Student: The target is a plasmid stabilization protein from Verrucomicrobiota: MKIEWSTQARRDLKAIHDFIGRDSEHYAKLQVERLISRVESAARMPSRGHRVHELMECDLREVHEGGYRIIYHHDAERFQVVTIIHMKQRFTRRRLR

The starting antibody Fv is: VH: QVQLQESGPGLVKPSETLSLTCTVSGFSVSSAVIHWVRQAPGKGLEWLGVIQGDGNTKYNTPFTSRLTISVDTSKNQFSLKLSSVTAADTAVYYCARFYYLVLLHWGQGTLVTVSS VL: EIVLTQSPDFQSVTPKEKVTITCRASQSVDDDLHWYQQKPDQSPKLLIKHASTLQSGIPSRFSGSGSGTDFTLTINSLEAEDAATYYCQQDESLPYTFGQGTKLEIK

Computed backbone of the complex, before any changes:
Amino acid sequence: MKIEWSTQARRDLKAIHDFIGRDSEHYAKLQVERLISRVESAARMPSRGHRVHELMECDLREVHEGGYRIIYHHDAERFQVVTIIHMKQRFTRRRLR
Amino acid sequence: QVQLQESGPGLVKPSETLSLTCTVSGFSVSSAVIHWVRQAPGKGLEWLGVIQGDGNTKYNTPFTSRLTISVDTSKNQFSLKLSSVTAADTAVYYCARFYYLVLLHWGQGTLVTVSS
Amino acid sequence: EIVLTQSPDFQSVTPKEKVTITCRASQSVDDDLHWYQQKPDQSPKLLIKHASTLQSGIPSRFSGSGSGTDFTLTINSLEAEDAATYYCQQDESLPYTFGQGTKLEIK
């Protein structure tokens, strides 16, 4: 399964790193590493992720790591990380791009 | 190769139930998200509802009392039933696959005429 | 419900000319706006997704622009095969809605 990161997901990962890094570069790196590792594990069994209930009409799933929701799409060949949002963030379609 | 094909009776009497199937191939039904859209002759397109491969649905508000959308994964089929039909329900009915944030793959459509 | 209003309803156009079709949304749809082509007795065919992204296999003479409430489909050099009805569609919110359509004919 080929893992792809959207432009938005790369921005989200950077924003998470920068936010945590204000207090600790060490914990910023650890959180980013945990998010990447969770993506890799999800890609091994992508149908096990929860459906995104706020957007049931869309073909999206999610997994969780460290208070974050990792939103992704998958098919037989690709696993694409669409966005990463904090569990307390309001999720809207604007995040998908 | 992704394919969707609608089929149904063609003609339905007023007050009866319109029943359609959408037979699919080339993708996993259990992961799929299928929308139903109709088009009255010479008119625009109207969204009816959506179903996930696990059977979860949402319907357009005017149809909530009459519309049932379902899935049979063993047959690779999605189904639409519309009860208590009138001439206003005469349309070409489409099933369409939502794929990567857009309605991408459409069936050829099937015309249903509601007439005595 | 988000209403999409297309302009014009109908246009007769000479081959090789540039065609512009507009779609106005009753409220912001960000870039959740798509363009479809429909020929007689055929299903809709996706041309442009997310306001400006050309769908794979669609000729480069087709382009889209806009965000929020105002969107444009452009055909830069019209060909005879482009005679069809064109629809905009939003998926920002349920119910999904379509514009009323723009019919293009060749002079």

Tutor: All structures and binding changes here are computed predictions rather than experimental observations.

Student: Numbering each chain sequentially, what does heavy-chain valine 50 to histidine do?

Tutor: It scores far below the starting design, which remains the parent sequence. In CDR-H2, Val50 rests against target Met56 and Glu57. Histidine yields no reliable bound structure, perhaps because its larger, polar ring does not fit.

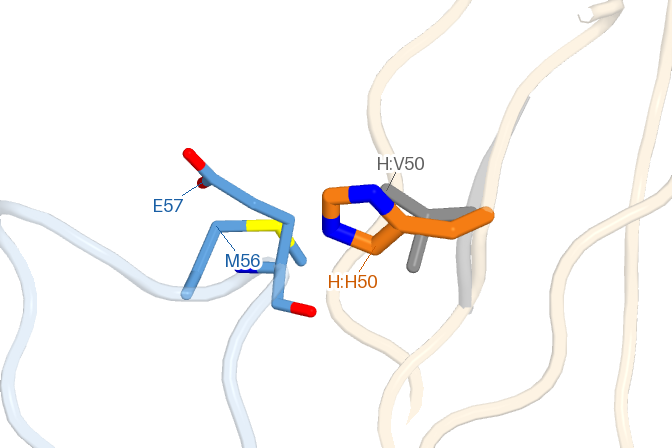
Heavy-chain valine 50 (gray) to histidine (orange), overlaid on the parent's pose, with target Met56 and Glu57 in blue. Only one of the repeated predictions is pictured each time, with dashes for its possible hydrogen bonds; only those that persist from model to model count as bonds in the text.

Student: And heavy-chain histidine 35 to tyrosine?

Tutor: The predicted effect is strongly negative. His35 in CDR-H1 hydrogen-bonds to the backbone of target Glu57. The mutant cannot be placed with confidence; tyrosine may be too long to make that bond.

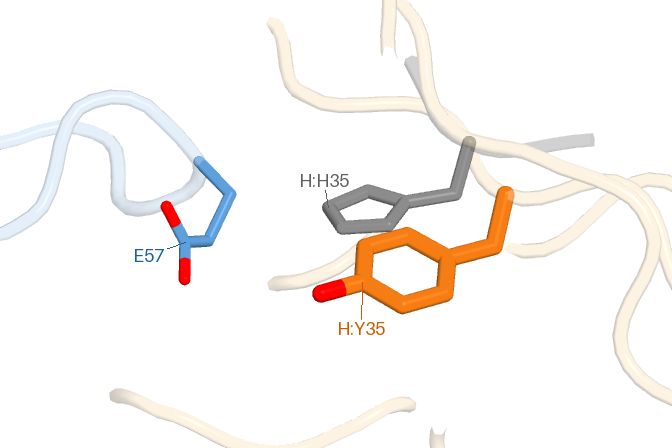
Heavy-chain histidine 35 to tyrosine, beside target Glu57.

Student: What about heavy-chain tyrosine 99 to asparagine?

Tutor: It is predicted to bind far worse. Tyr99 in CDR-H3 lies against target His73 and Asp75 and hydrogen-bonds to the latter. Asparagine probably lacks the reach, though its pose is too uncertain to tell.

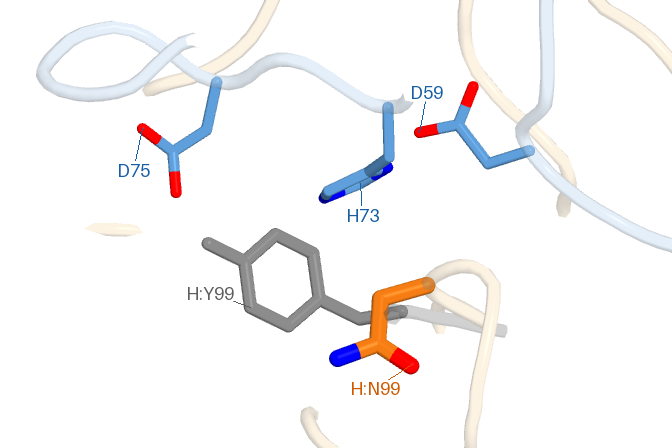
Heavy-chain tyrosine 99 to asparagine, near target His73 and Asp75.

Student: Heavy-chain valine 33 to leucine?

Tutor: That underperforms badly in silico. Val33 in CDR-H1 nestles against target Glu57, Cys58 and Asp59. Leucine is also hydrophobic but gives no dependable complex, suggesting that size and shape matter here.

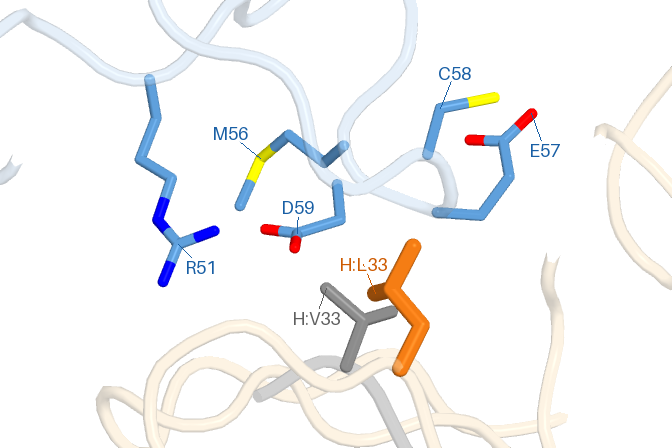
Heavy-chain valine 33 to leucine, with target Glu57, Cys58 and Asp59.

Student: How does heavy-chain tyrosine 100 to leucine fare?

Tutor: It comes out far behind in the prediction. Tyr100 in CDR-H3 touches target His73 and Gln80, while its backbone hydrogen-bonds to target Asp59. Leucine leaves the binding arrangement unresolved, possibly for want of the broad aromatic ring.

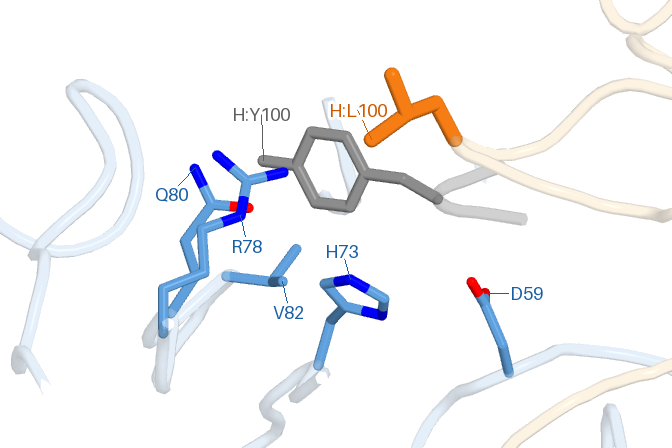
Heavy-chain tyrosine 100 to leucine, near target Asp59, His73 and Gln80.

Student: What happens with light-chain aspartate 91 to glycine?

Tutor: It scores above the parent sequence and is carried forward. Asp91 in CDR-L3 lies against target Arg93 and forms a salt bridge with it; glycine keeps only the backbone hydrogen bond to that residue. However, the backbone of light-chain Glu92 now bonds to Arg93, and heavy-chain Tyr99 bonds to target Arg78, although light-chain Tyr96 leaves target Glu57. Glycine's flexibility may let the loop settle more comfortably.

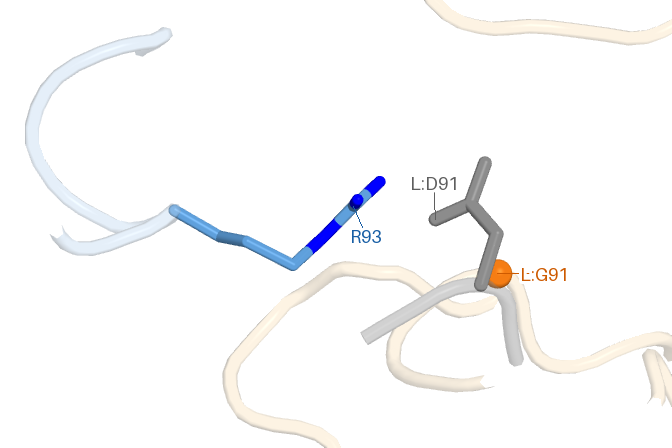
Light-chain aspartate 91 to glycine, beside target Arg93.

Student: On that parent, heavy-chain tyrosine 99 to tryptophan?

Tutor: The predicted effect is large and negative. Tryptophan still meets target His73 and Asp75 but loses the hydrogen bonds to Asp75 and Arg78, and heavy-chain Leu101 parts from target Leu60. A ring alone apparently cannot replace tyrosine with its hydroxyl.

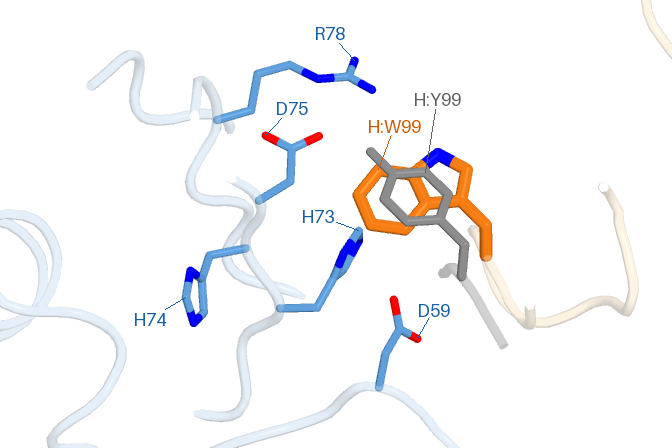
Heavy-chain tyrosine 99 to tryptophan, with target His73, Asp75 and Arg78.

Student: And heavy-chain phenylalanine 98 to asparagine?

Tutor: This is predicted to bind far better and becomes the parent sequence. Phe98 in CDR-H3 contacts target Cys58 and Asp59; asparagine stays against Cys58 and hydrogen-bonds to the Asp59 backbone. Heavy-chain Tyr100 trades target Gln80 for Leu60, Val82 and a hydrogen bond to the Leu96 backbone. Meanwhile, heavy-chain Asn56 loses target Met56, and heavy-chain Tyr99 loses target Arg78. Removing the bulky ring may let Tyr100 reach a more hydrophobic patch.

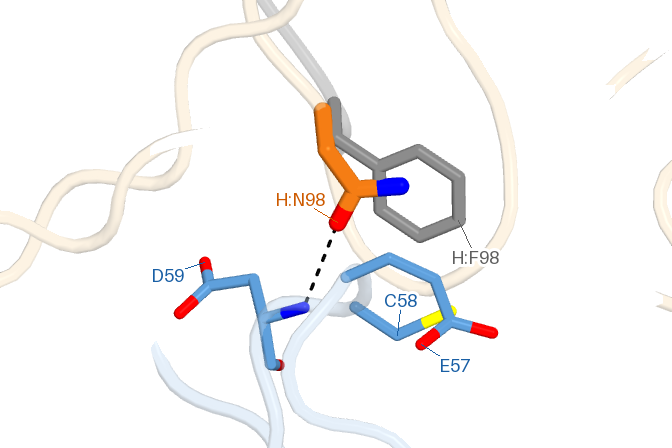
Heavy-chain phenylalanine 98 to asparagine, beside target Cys58 and Asp59.

Student: What does heavy-chain valine 33 to phenylalanine give?

Tutor: It scores far below the new parent. Valine here touches target Glu57 and Asp59, and phenylalanine adds Arg51, Met56 and Cys58. The wider contact may reflect crowding more than fit.

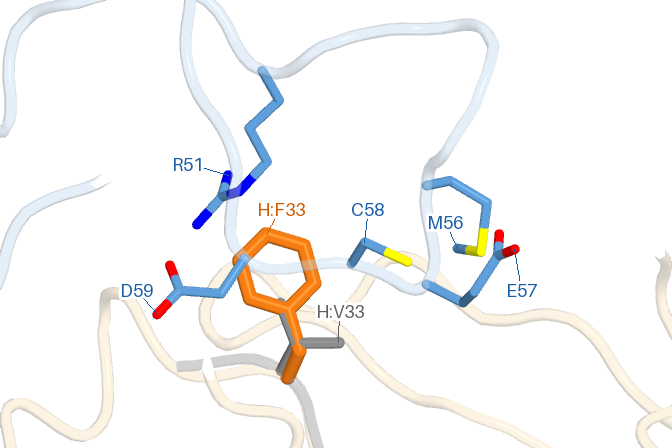
Heavy-chain valine 33 to phenylalanine, with target Arg51 and Met56 through Asp59.

Student: Heavy-chain asparagine 98 to valine?

Tutor: The prediction is about level, so asparagine stays. Valine contacts target Cys58 and Asp59 without the hydrogen bond. Heavy-chain Ser30 also loses its bond to target Arg51, and heavy-chain Val33 its contact with Asp59. The tie suggests that the earlier gain owes more to removing phenylalanine than to asparagine's bond.

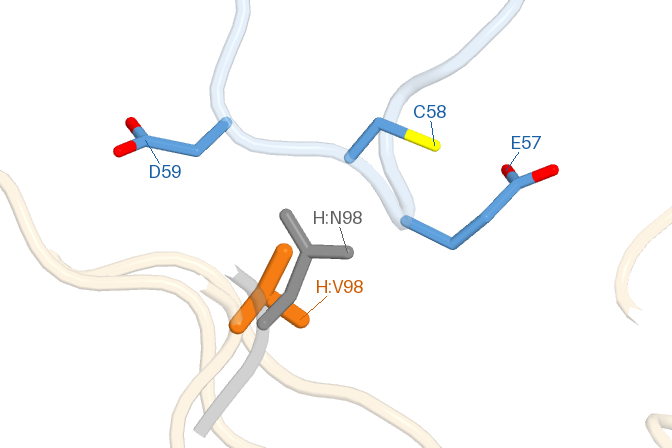
Heavy-chain asparagine 98 to valine, beside target Cys58 and Asp59.

Student: How about light-chain glycine 91 to tryptophan?

Tutor: It performs about equally in silico, and glycine is retained. Tryptophan exchanges the backbone bond to target Arg93 for packing against target Leu55 and Arg93. Light-chain Asp32 and Glu92 lose their salt bridges to Arg93, though Glu92 gains a backbone bond to it. Since so large a residue is tolerated, shedding aspartate may matter more than glycine's flexibility.

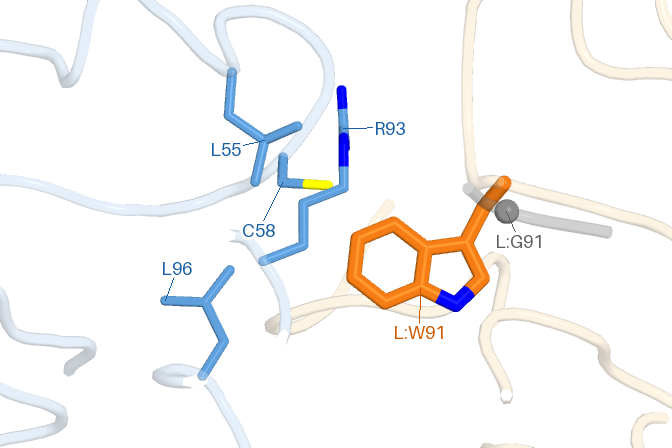
Light-chain glycine 91 to tryptophan, near target Leu55 and Arg93.

Student: What does heavy-chain tyrosine 100 to leucine do in this parent?

Tutor: Again it falls far behind in the prediction. Leucine holds the backbone bond to target Asp59 and still touches His73, but gives up Leu60, Val82 and the hydrogen bonds to His73 and Leu96. Heavy-chain Tyr99 also loses its packing against target Asp75. Leucine seems unable to span this patch.

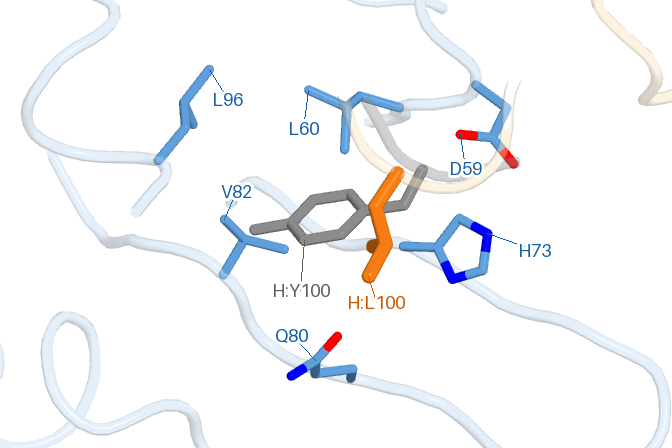
Heavy-chain tyrosine 100 to leucine, with target Leu60, His73, Val82 and Leu96.

Student: And heavy-chain tyrosine 100 to proline?

Tutor: The predicted effect is negative. Proline likewise keeps the bond to target Asp59 and contact with His73, without tyrosine's other interactions. Nearby, heavy-chain Asn98 swaps target Cys58 for a bond to the Glu57 backbone, and heavy-chain Tyr99 loses His73. Heavy-chain Leu101 picks up target Leu60, perhaps softening the loss.

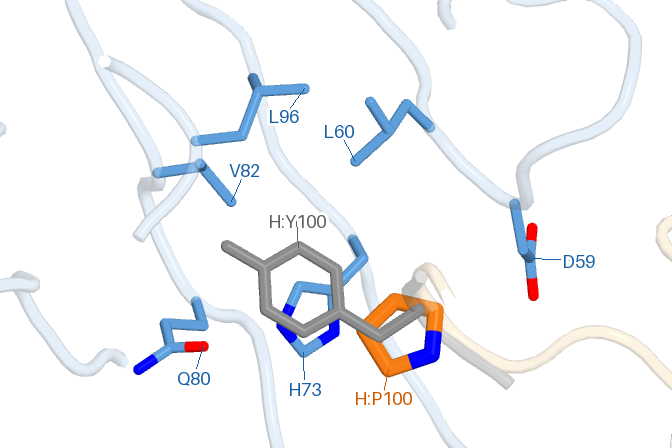
Heavy-chain tyrosine 100 to proline, near target Asp59, Leu60 and His73.

Student: What of heavy-chain valine 33 to histidine?

Tutor: It underperforms in silico. Histidine preserves valine's contacts and adds hydrogen bonds to target Arg51 and the Cys58 backbone, but heavy-chain Ser31 loses its bond to target Ser47. The new polar interactions may only partly repay the cost of extra bulk.

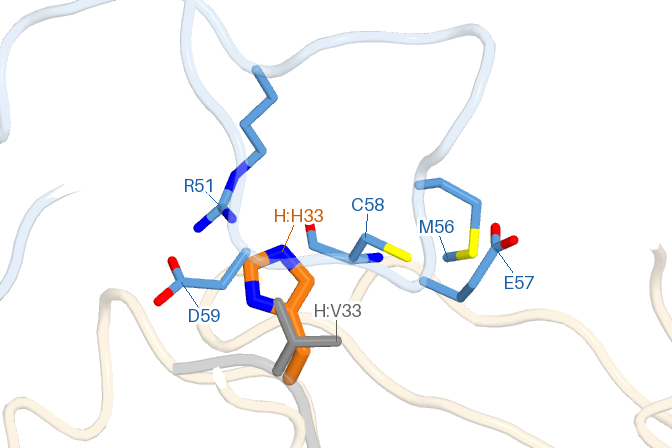
Heavy-chain valine 33 to histidine, with target Arg51 and Met56 through Asp59.

Student: Heavy-chain tyrosine 99 to glutamate?

Tutor: That mutation is predicted to bind worse. Tyrosine's hold on target His73 and Asp75 gives way to no lasting contact, and heavy-chain Tyr100 loses its backbone bond to His73. Asp75 plausibly repels the new negative charge.

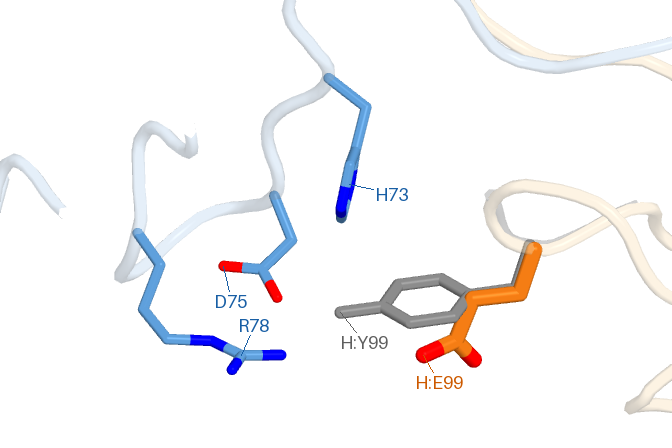
Heavy-chain tyrosine 99 to glutamate, near target His73, Asp75 and Arg78.

Student: How does the round with light-chain leucine 94 to threonine go?

Tutor: It scores about the same, so leucine remains. Either side chain at this CDR-L3 position touches target Glu57, and heavy-chain Asn56 regains target Met56 in the mutant. Leucine's extra hydrophobic surface seems dispensable.

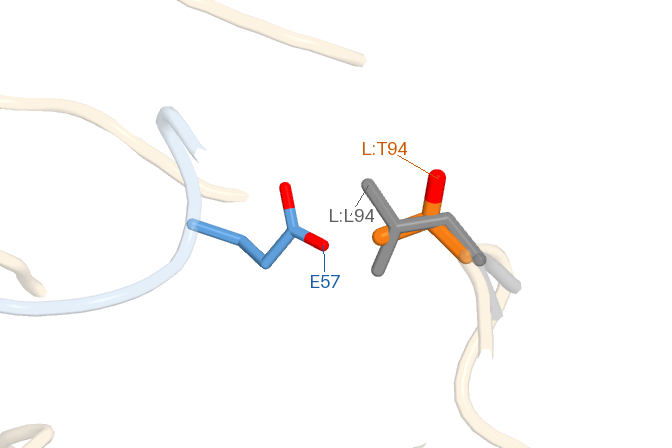
Light-chain leucine 94 to threonine, beside target Glu57.

Student: And heavy-chain serine 31 to aspartate?

Tutor: It comes out ahead in the prediction and joins the parent sequence. Ser31 in CDR-H1 hydrogen-bonds to target Ser47 and, through its backbone, to Arg51. Aspartate keeps these, touches and hydrogen-bonds to target His74, and forms a salt bridge with target Arg61. A short acidic side chain seems to complement this basic patch without disturbing its neighbors.

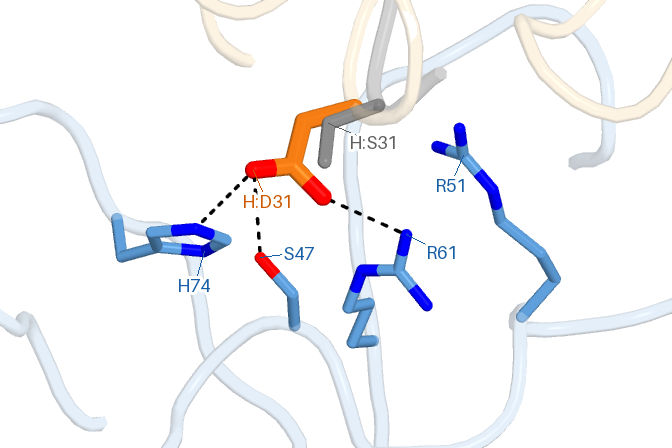
Heavy-chain serine 31 to aspartate, with target Ser47, Arg51, Arg61 and His74.

Student: What about heavy-chain tyrosine 100 to aspartate?

Tutor: It scores below the parent sequence and is dropped. Of tyrosine's interactions, only the backbone bond to target Asp59 survives, although heavy-chain Leu101 gains target Leu60. A short, charged side chain probably suits the nonpolar surface of Leu60 and Val82 poorly.

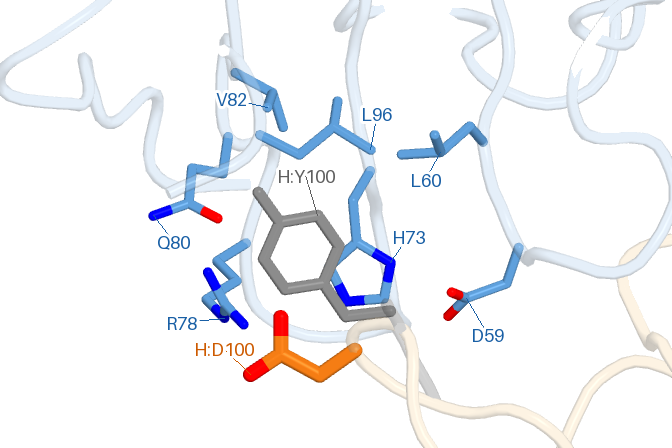
Heavy-chain tyrosine 100 to aspartate, near target Asp59, Leu60, His73 and Val82.

Student: Which design is best overall?

Tutor: The one combining light-chain aspartate 91 to glycine, heavy-chain phenylalanine 98 to asparagine and heavy-chain serine 31 to aspartate. It is predicted to bind far better than the start, with a confidently modelled interface: VH: QVQLQESGPGLVKPSETLSLTCTVSGFSVSDAVIHWVRQAPGKGLEWLGVIQGDGNTKYNTPFTSRLTISVDTSKNQFSLKLSSVTAADTAVYYCARNYYLVLLHWGQGTLVTVSS VL: EIVLTQSPDFQSVTPKEKVTITCRASQSVDDDLHWYQQKPDQSPKLLIKHASTLQSGIPSRFSGSGSGTDFTLTINSLEAEDAATYYCQQGESLPYTFGQGTKLEIK

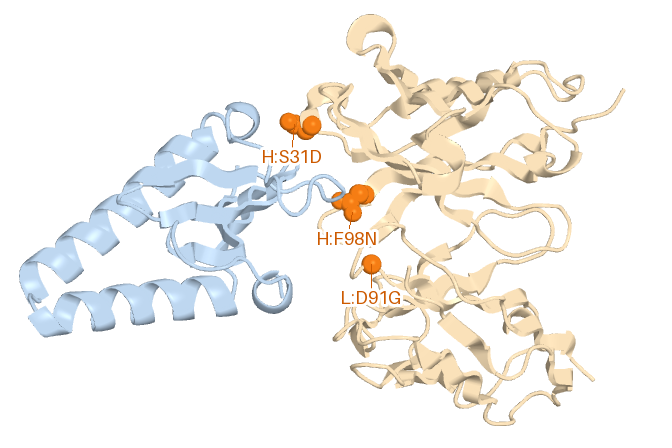
The final complex, with the target pale blue, the binder pale orange and the mutated side chains as orange spheres.

Student: So what does this target want from a binder?

Tutor: The predictions favor a close fit along target Met56 through Asp59, from heavy-chain Val33, His35 and Val50, with a compact residue such as asparagine or valine at heavy-chain 98. They favor tyrosine at heavy-chain 99, facing target His73 and Asp75, and at heavy-chain 100, reaching target Leu60, Val82 and Leu96.

Around this core, acidic side chains meet arginines. Heavy-chain Asp31 pairs with target Arg61, while light-chain Asp30, Asp31, Asp32 and Glu92, themselves untested, pair with target Arg93, Arg94 and Arg97. Yet a salt bridge is no guarantee: light-chain 91 favors glycine over aspartate and also accepts tryptophan. Light-chain 94 takes leucine or threonine.

The predictions argue against added bulk at heavy-chain 33, 35 and 50, phenylalanine at heavy-chain 98, and replacing heavy-chain Tyr99 or Tyr100.